# Point mutations in a nanobody modelled on a bacterial IPT/TIG domain

A phenylalanine stood out on the surface considered here: a broad aromatic ring on a strand, in a neighbourhood made up largely of alanine, valine and threonine. It belongs to an IPT/TIG domain-containing protein from Bacteria, and the binder placed against it was a nanobody, a single-domain antibody fragment. All structures and outcomes below were computed, not measured, so every statement about binding is a prediction.

Target sequence: MQRYFGLILALLILGGCGSTADPLSSPPSVAIQSSPVIKRVSPTSGSTGETITIFGFGFSSEAAVNVITVGGTATTAQTYALVDPPTNGEVESLTFNVPSGASTGASGIFVTVFELTSNADIQFTVNP

Starting nanobody sequence: QVQLVESGGGLVQAGGSLRLSCAASGFASDDIILYWYRQAPGKEREWVAAIIWTDGTTRYADSVKGRFTISRDNAKNTVYLQMNSLKPEDTAVYYCNVFELLGPLRNAGYWGQGTQVTVSA

This is the structural model for those sequences.
């Protein structure tokens, strides 16, 4: 049995908040979740163990809930913070340490919150 | 197919201990992160603990640090939550949840059915 936020499949709104007044689309105990969005990563390269910051929105305020996929390897975010003042959709930030299993080279970096995975267009380079 | 079965819940007095188990099988990938969540009546589901399958790295919510320990037994494909010094506010249904990375734009999430923990004052 695969359980997600009840009728969450009907509530998944890419790129924004989909608010509904319809009781059938949102059980009372389930939060509406939008897909995470990565706007920027800094620095754009790093070696194993180096701390990298992701800027965007739609992240979880519990850092460990945010899964970072980098160099074909999954890890969890170390910290979560609000960006103040926000700019260009950089509302939230996550930090992570480049995992030792990450493959060297350039590839897309992704954030996953539960079952929602971010955009694929932000590149990060794992250095030897 | 991935299967998750929680067990080990029950009724315990404050200050007591319980050990929860999540039997997990059927994964296609080693890139797995296993979570414990809990949900008390009338509250949102909250994160409790996590373990990264490949290297054993553990993380804990502030409310349980020093009292709860997540661990794994790779031989049994089982993850444990040892809960010590239990408090009435720990009363909840406890769920295991697994993230599995299947590819660059793919992942899968799996949830168990939950196990009830009740801590009496």
């Amino acid at each position: 049995m695969q359980r997600y936020f009840g009728l969450i499949l009907a509530l998944l709104i890419l790129g924004g908040c989909g608010s509904t007044a319809d009781p059938l689309s949102s059980p009372p105990s389930v939060a509406i979740q939008s897909s995470p969005v990565i706007k920027r990563v800094s620095p754009t390269s790093g070696s194993t163990g180096e701390t990298i910051t992701i800027f965007g929105f739609g992240f979880s305020s519990e850092a460990a809930v945010n899964v970072i996929t980098v160099g074909g390897t999954a890890t969890t975010a170390q910290t979560y913070a609000l960006v103040d003042p926000p700019t260009n959709g950089e509302v939230e930030s996550l930090t992570f340490n480049v995992p030792s299993g990450a493959s060297t080279g350039a590839s897309g970096i992704f954030v996953t919150v539960f079952e929602l995975t971010s955009n694929a267009d932000i590149q990060f380079t794992v250095n030897p | 197919q991935v299967q998750l079965v929680e067990s080990g819940g029950g009724l315990v007095q404050a200050g007591g201990s319980l050990r929860l188990s999540c039997a997990a099988s059927g994964f296609a990938s080693d890139d797995i992160i296993l979570y414990w969540y809990r949900q008390a009546p009338g509250k949102e589901r909250e994160w409790v603990a996590a373990i990264i399958w490949t290297d054993g790295t553990t993380r804990y919510a502030d409310s349980v640090k020093g009292r709860f320990t997540i661990s794994r037994d790779n031989a049994k494909n089982t993850v444990y939550l040892q809960m010590n010094s239990l408090k009435p506010e720990d009363t909840a249904v406890y769920y295991c949840n697994v993230f599995e990375l299947l590819g660059p734009l793919r992942n899968a999430g799996y949830w168990g059915q939950g196990t009830q923990v009740t801590v009496s004052a």

Residues are numbered sequentially along each chain, not by an antibody numbering scheme.

The phenylalanine is target Phe110. In the starting model, Pro104 and Leu105 from the nanobody's CDR3 packed against it. A second target aromatic, Phe114, lay in a loop and met Tyr37 of the nanobody framework. Between the chains, nanobody Phe99 (CDR3) and Ile33 (CDR1) covered target Val67 and Ala74, while Leu101 (CDR3) rested on Thr69 and Thr73. At another part of the site, nanobody Trp47 and Tyr35 contacted target Ala64 and Val65. Polar contacts came from nanobody Arg59 (CDR2), Tyr35 and Asn107 (CDR3).

Each candidate below was compared with the template, meaning the best design up to that point. The starting nanobody was the first template.

## 1. Arg59Ile

The mutation Arg59Ile, in CDR2, was predicted to be severely damaging, and the template was kept. In the template, the arginine side chain packed on target Ala64 and formed hydrogen bonds to Thr76 and to the backbone of Ala77 and Gln78. With isoleucine, the model gave no dependable placement, so no new contacts can be described. A plausible inference is that a purely nonpolar side chain was a poor substitute at a spot where the arginine had met mostly polar groups.

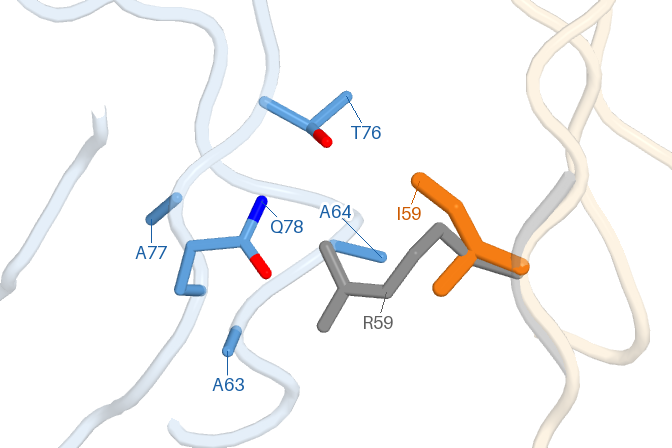
Figure 1. Close-up of Arg59Ile, laid onto the earlier design's pose, with the old side chain in gray, the new one in orange and target residues including Ala64, Thr76, Ala77 and Gln78 in blue. In every panel, a dashed line is a polar contact in that particular model; a bond that most other predictions lack is treated as absent in the text.

## 2. Arg59Tyr

At the same CDR2 position, Arg59Tyr fell far behind the template in the prediction and was not carried forward. The contacts at stake were again those of arginine with target Ala64, Thr76, Ala77 and Gln78. Tyrosine keeps a polar hydroxyl, yet its binding arrangement could not be modelled with confidence. Its bulky aromatic ring may have suited this spot poorly, though without a reliable pose that remains an inference.

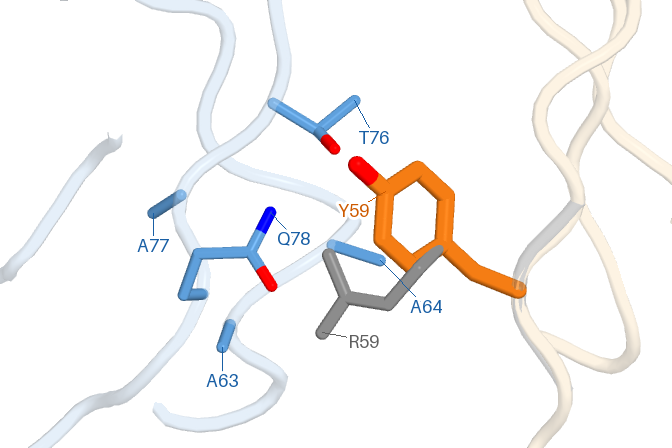
Figure 2. Close-up of Arg59Tyr, laid onto the earlier design's pose, with target residues including Ala64, Thr76, Ala77 and Gln78.

## 3. Ile52Phe

Ile52Phe, also in CDR2, was far inferior to the template by the score, which left the starting nanobody in place. The isoleucine had made only marginal contact with target Thr75 and Thr76. Phenylalanine is larger and aromatic, and the model did not settle on a trustworthy pose for it. The added bulk may have been hard to accommodate beside these threonines.

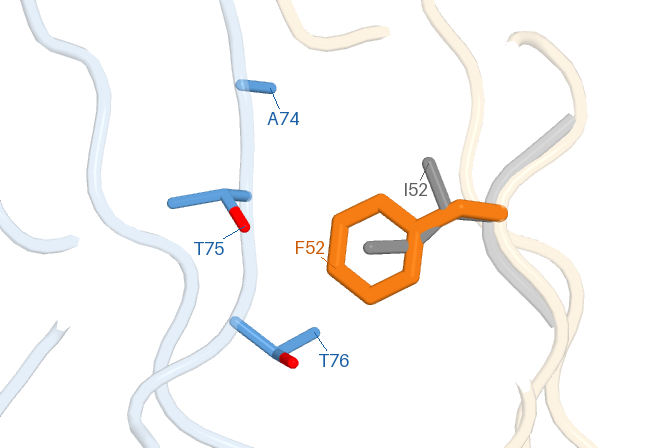
Figure 3. Close-up of Ile52Phe, laid onto the earlier design's pose, with target residues Ala74, Thr75 and Thr76.

## 4. Gly109Leu

Gly109Leu, late in CDR3, was predicted to be strongly advantageous, and this candidate became the new template. Glycine, which has no side chain, had made no steady contact with the target. Leucine packed on target Phe114 and Glu115, and Leu101, elsewhere in CDR3, gained contact with target Ala74. The likely benefit was a nonpolar side chain placed against the aromatic Phe114.

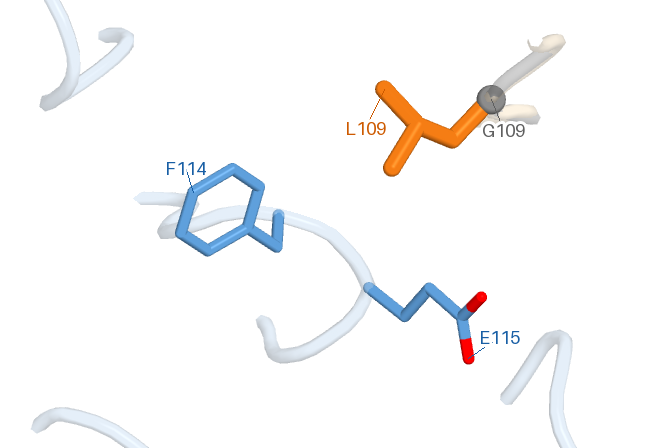
Figure 4. Close-up of Gly109Leu, with the old binder laid onto the new pose and target residues Phe114 and Glu115 shown.

## 5. Ile52Pro

Set against the template now carrying Leu109, Ile52Pro came out far behind in the prediction and was dropped. In this template, the CDR2 isoleucine packed on target Thr75. The proline candidate yielded no pose firm enough to interpret. Both side chains are nonpolar, so polarity does not account for the drop, and the contacts leave the cause open.

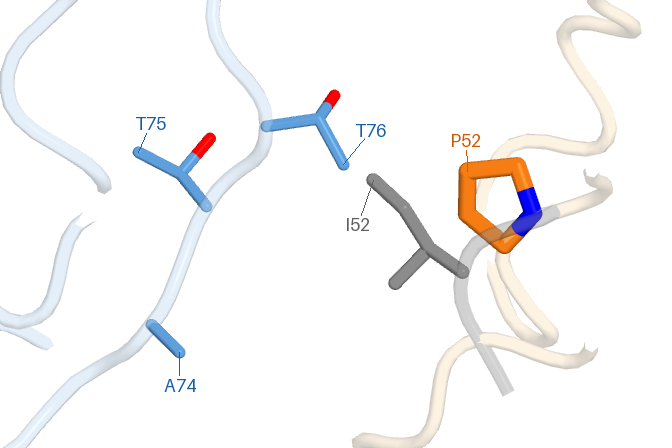
Figure 5. Close-up of Ile52Pro, with target residues Ala74, Thr75 and Thr76.

## 6. Leu105Gly

Leu105Gly, in CDR3, came out clearly ahead of the template in the prediction and was carried forward alongside Gly109Leu. The leucine had packed on target Phe110 and Ala120. Glycine left only a faint touch on Phe110 and Thr117, and the modelled pose moved. The gain therefore came despite a loss of local packing, and the listed contacts do not explain it.

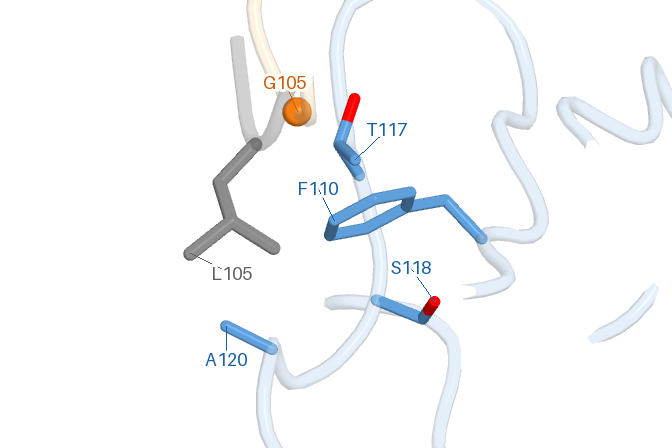
Figure 6. Close-up of Leu105Gly, with target residues Phe110, Thr117, Ser118 and Ala120.

## 7. Asp31Asn

The CDR1 mutation Asp31Asn was predicted to be tolerated, scoring about level with the template. With no advantage to carry forward, the template, with Gly105 and Leu109, remained in use. Its aspartate packed on target Thr73 and its side chain hydrogen-bonded to the backbone of Ala74. Asparagine kept the hydrogen bond to Ala74 and added one to the backbone of Gly72, although the packing on Thr73 was lost and the pose shifted. Since asparagine is neutral but still polar, the result suggests that a negative charge was not essential here.

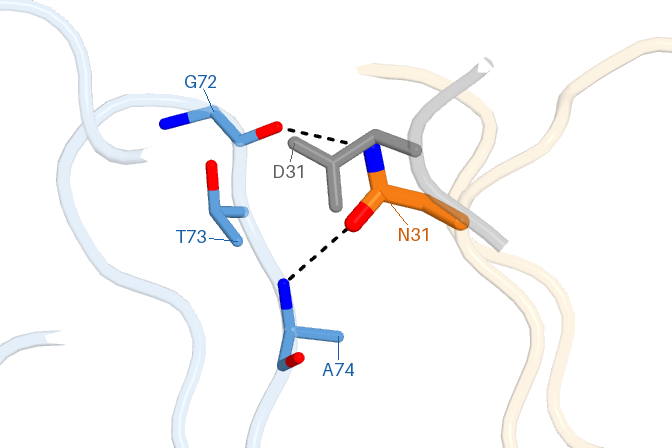
Figure 7. Close-up of Asp31Asn, with target residues Gly72, Thr73 and Ala74.

## 8. Phe99Leu

Phe99Leu, in CDR3, was predicted to be highly damaging, so the template did not change. Phenylalanine had packed on target Val67, Ala74 and Thr112; leucine held on to Val67 and Thr112 but lost Ala74. The pose shifted as well. Nanobody Asp31 lost its contacts with Thr73 and Ala74, and Ile33 no longer reached Ala74, while Pro104 gained packing on Phe110. A smaller, non-aromatic side chain probably filled this area less well, although the changes elsewhere may also have contributed.

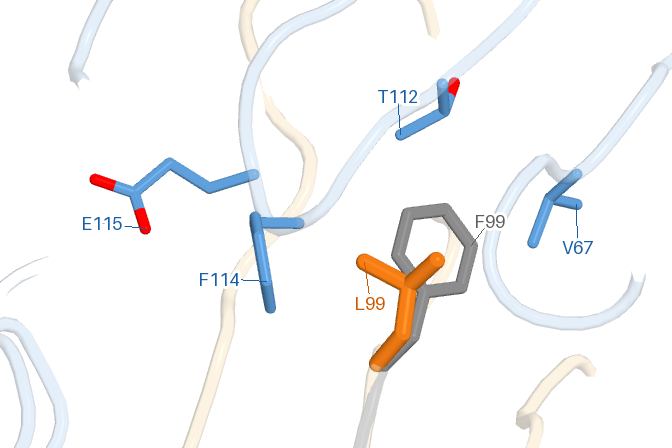
Figure 8. Close-up of Phe99Leu, with the old binder laid onto the new pose and target residues Val67, Thr112, Phe114 and Glu115 shown.

## 9. Gly105Met

Gly105Met, at the CDR3 position occupied by leucine in the starting design, was far inferior to the template by the score and was set aside. Glycine made only slight contact with target Phe110 and Thr117. Methionine packed on Phe110 and Ala120, the same pair that Leu105 had covered, and the pose shifted. More nonpolar contact here did not bring a better prediction, which suggests that a long side chain carried some cost the contact record does not show.

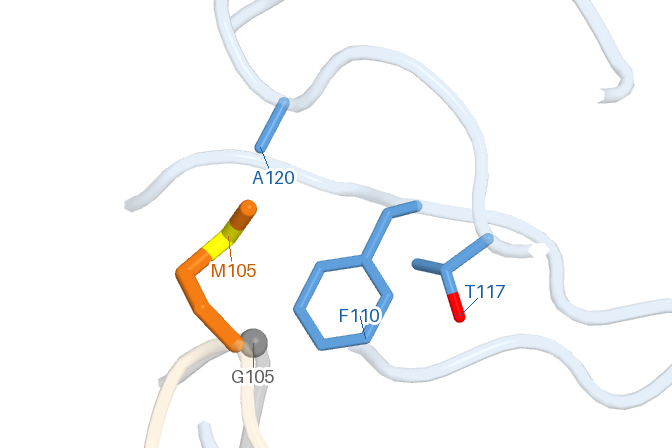
Figure 9. Close-up of Gly105Met, with target residues Phe110, Thr117 and Ala120.

## 10. Phe99Lys

A charged replacement in CDR3, Phe99Lys, was predicted to be severely damaging, and the template stood. The phenylalanine it replaced had packed on target Val67, Ala74 and Thr112. No credible pose emerged for the lysine candidate. The probable reason is that a positive charge was a poor match for a position resting largely on nonpolar Val67 and Ala74.

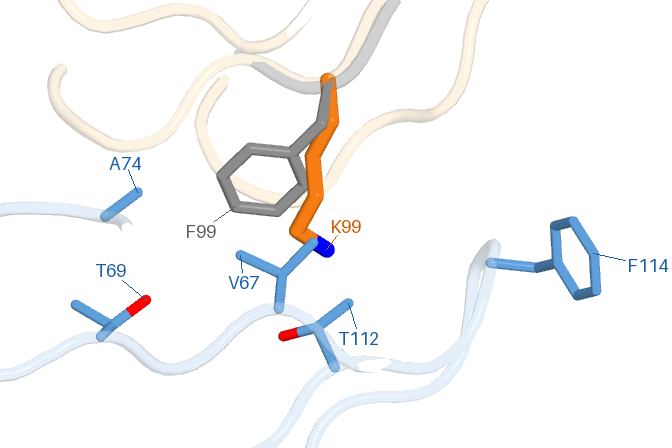
Figure 10. Close-up of Phe99Lys, laid onto the earlier design's pose, with target residues including Val67, Ala74 and Thr112.

## 11. Tyr35Gly

Tyr35Gly, in CDR1, dropped far behind the template in the prediction and went no further. The tyrosine side chain had hydrogen-bonded to the backbone of target Ala64 and packed on Val65 and Val67. Glycine retained no steady contact with the target, and the pose shifted. Removing the side chain took away both the aromatic packing and the hydrogen bond, which is the likely cause of the predicted loss.

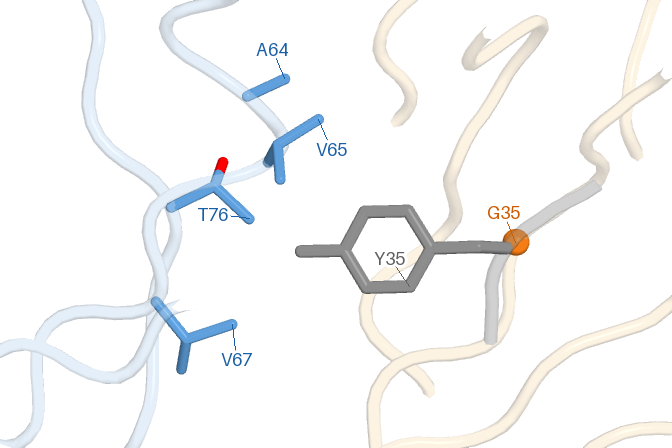
Figure 11. Close-up of Tyr35Gly, with target residues Ala64, Val65, Val67 and Thr76.

## 12. Gly105His

By the score, Gly105His was greatly inferior to the template, which was therefore retained. In CDR3, Gly105 only grazed target Phe110 and Thr117. Histidine brought a polar aromatic ring to this position, but the model offered no pose that could be relied upon. The extra size may have been unwelcome, though the contacts cannot confirm it.

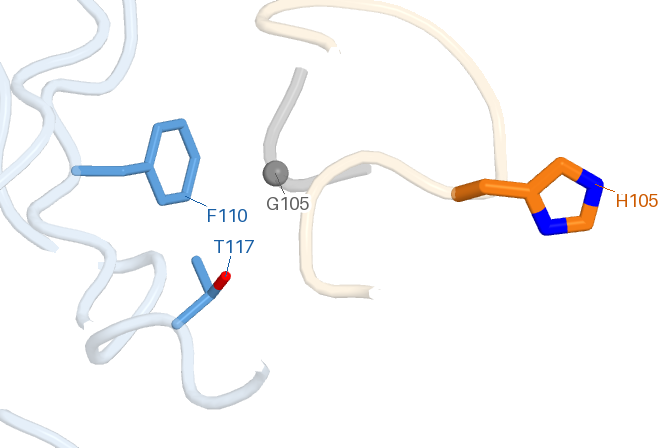
Figure 12. Close-up of Gly105His, laid onto the earlier design's pose, with target residues Phe110 and Thr117.

## 13. Arg59Thr

Arg59Thr, in CDR2, was predicted to be tolerated: it finished roughly even with the template, which was not replaced. The arginine had packed on target Ala64 and hydrogen-bonded to Thr76 and to the backbone of Ala77 and Gln78. Threonine kept only a slight touch on Ala64, and the pose shifted. The contacts do not show how the loss of those hydrogen bonds was offset. Threonine is small and polar, unlike the nonpolar isoleucine and the bulky tyrosine tried earlier, which may be why it fared better, although those two were tested in the starting nanobody.

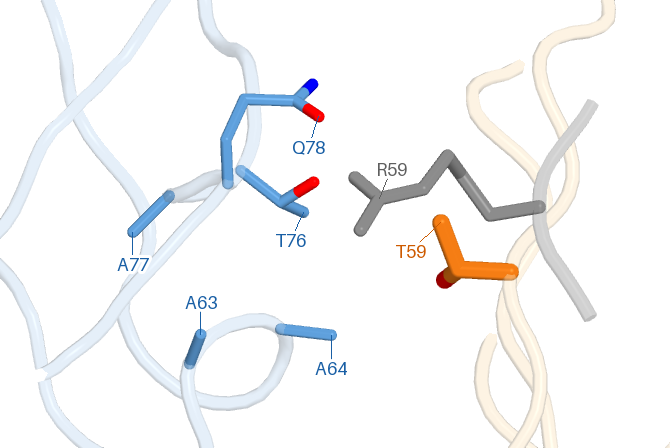
Figure 13. Close-up of Arg59Thr, with target residues including Ala64, Thr76, Ala77 and Gln78.

## 14. Gly105Thr

Gly105Thr, again in CDR3, was predicted to be strongly damaging, and glycine stayed in the template. The faint contact with target Phe110 persisted, that with Thr117 disappeared, and the pose shifted. So small a change in contact does not explain so large a predicted drop. It does suggest that even a modest side chain was unfavorable at this position.

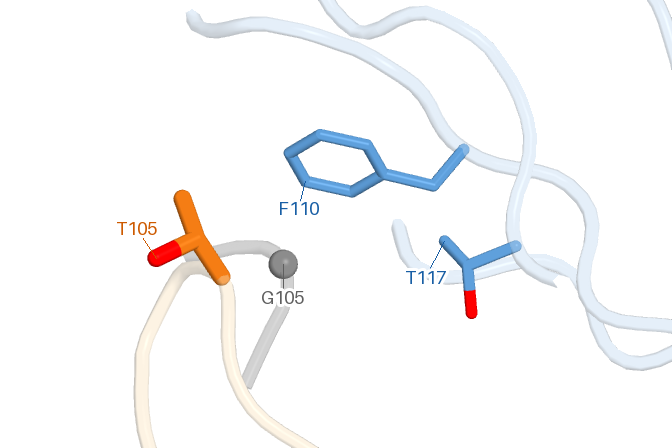
Figure 14. Close-up of Gly105Thr, with target residues Phe110 and Thr117.

## 15. Ile52Val

The CDR2 mutation Ile52Val was predicted to be neutral, matching the template without displacing it. Isoleucine had packed on target Thr75; valine only skimmed Ala74 and Thr76, and the pose shifted. Valine is a slightly smaller nonpolar side chain, so a conservative trim appeared acceptable here.

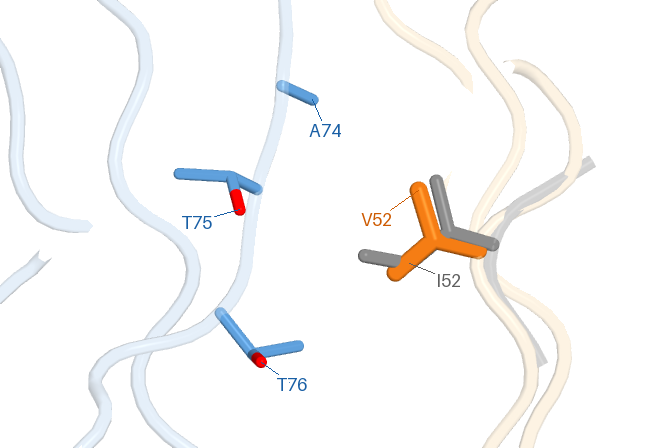
Figure 15. Close-up of Ile52Val, with target residues Ala74, Thr75 and Thr76.

## Final design

The overall best design was the template holding Leu105Gly + Gly109Leu, predicted to be far superior to the starting nanobody. Its modelled interface was confident.

Final nanobody sequence: QVQLVESGGGLVQAGGSLRLSCAASGFASDDIILYWYRQAPGKEREWVAAIIWTDGTTRYADSVKGRFTISRDNAKNTVYLQMNSLKPEDTAVYYCNVFELLGPGRNALYWGQGTQVTVSA

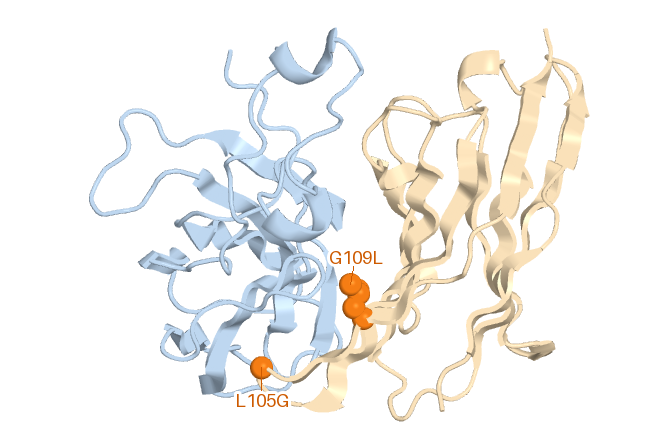
Figure 16. The whole final complex, with the target in pale blue, the binder in pale orange and the side chains that differ from the start, at positions 105 and 109, as orange spheres.

## What this target wants from a binder

The predictions favored a nonpolar and aromatic core. Nanobody Phe99 covered target Val67, Ala74 and Thr112, and both leucine and lysine there were predicted to be far worse, so a large aromatic side chain is the safest choice. Tyr35 joined packing on Val65 and Val67 to a hydrogen bond with the backbone of Ala64; only glycine was tried in its place, which shows that the side chain mattered but not which of its features mattered most. Ile33, Trp47 and Leu101 also contributed nonpolar contacts, but they were never varied.

Near target Phe114, a nonpolar side chain at position 109 was favored, with leucine predicted to be much better than glycine. Position 105 followed the opposite rule. Glycine was favored there over leucine, methionine, histidine and threonine, even when the larger side chains packed on Phe110. Filling a gap beside an aromatic ring is therefore not a dependable rule, and the contacts do not reveal why this one is best left open.

The CDR2 positions called for restraint. At position 52, isoleucine and valine were predicted to be equivalent, while phenylalanine and proline are best avoided. At position 59, arginine offered the richest polar contacts and threonine was tolerated, but isoleucine and tyrosine were predicted to be damaging. At position 31, aspartate and asparagine performed about equally, which favors a polar side chain able to hydrogen-bond to the target backbone, with or without a charge.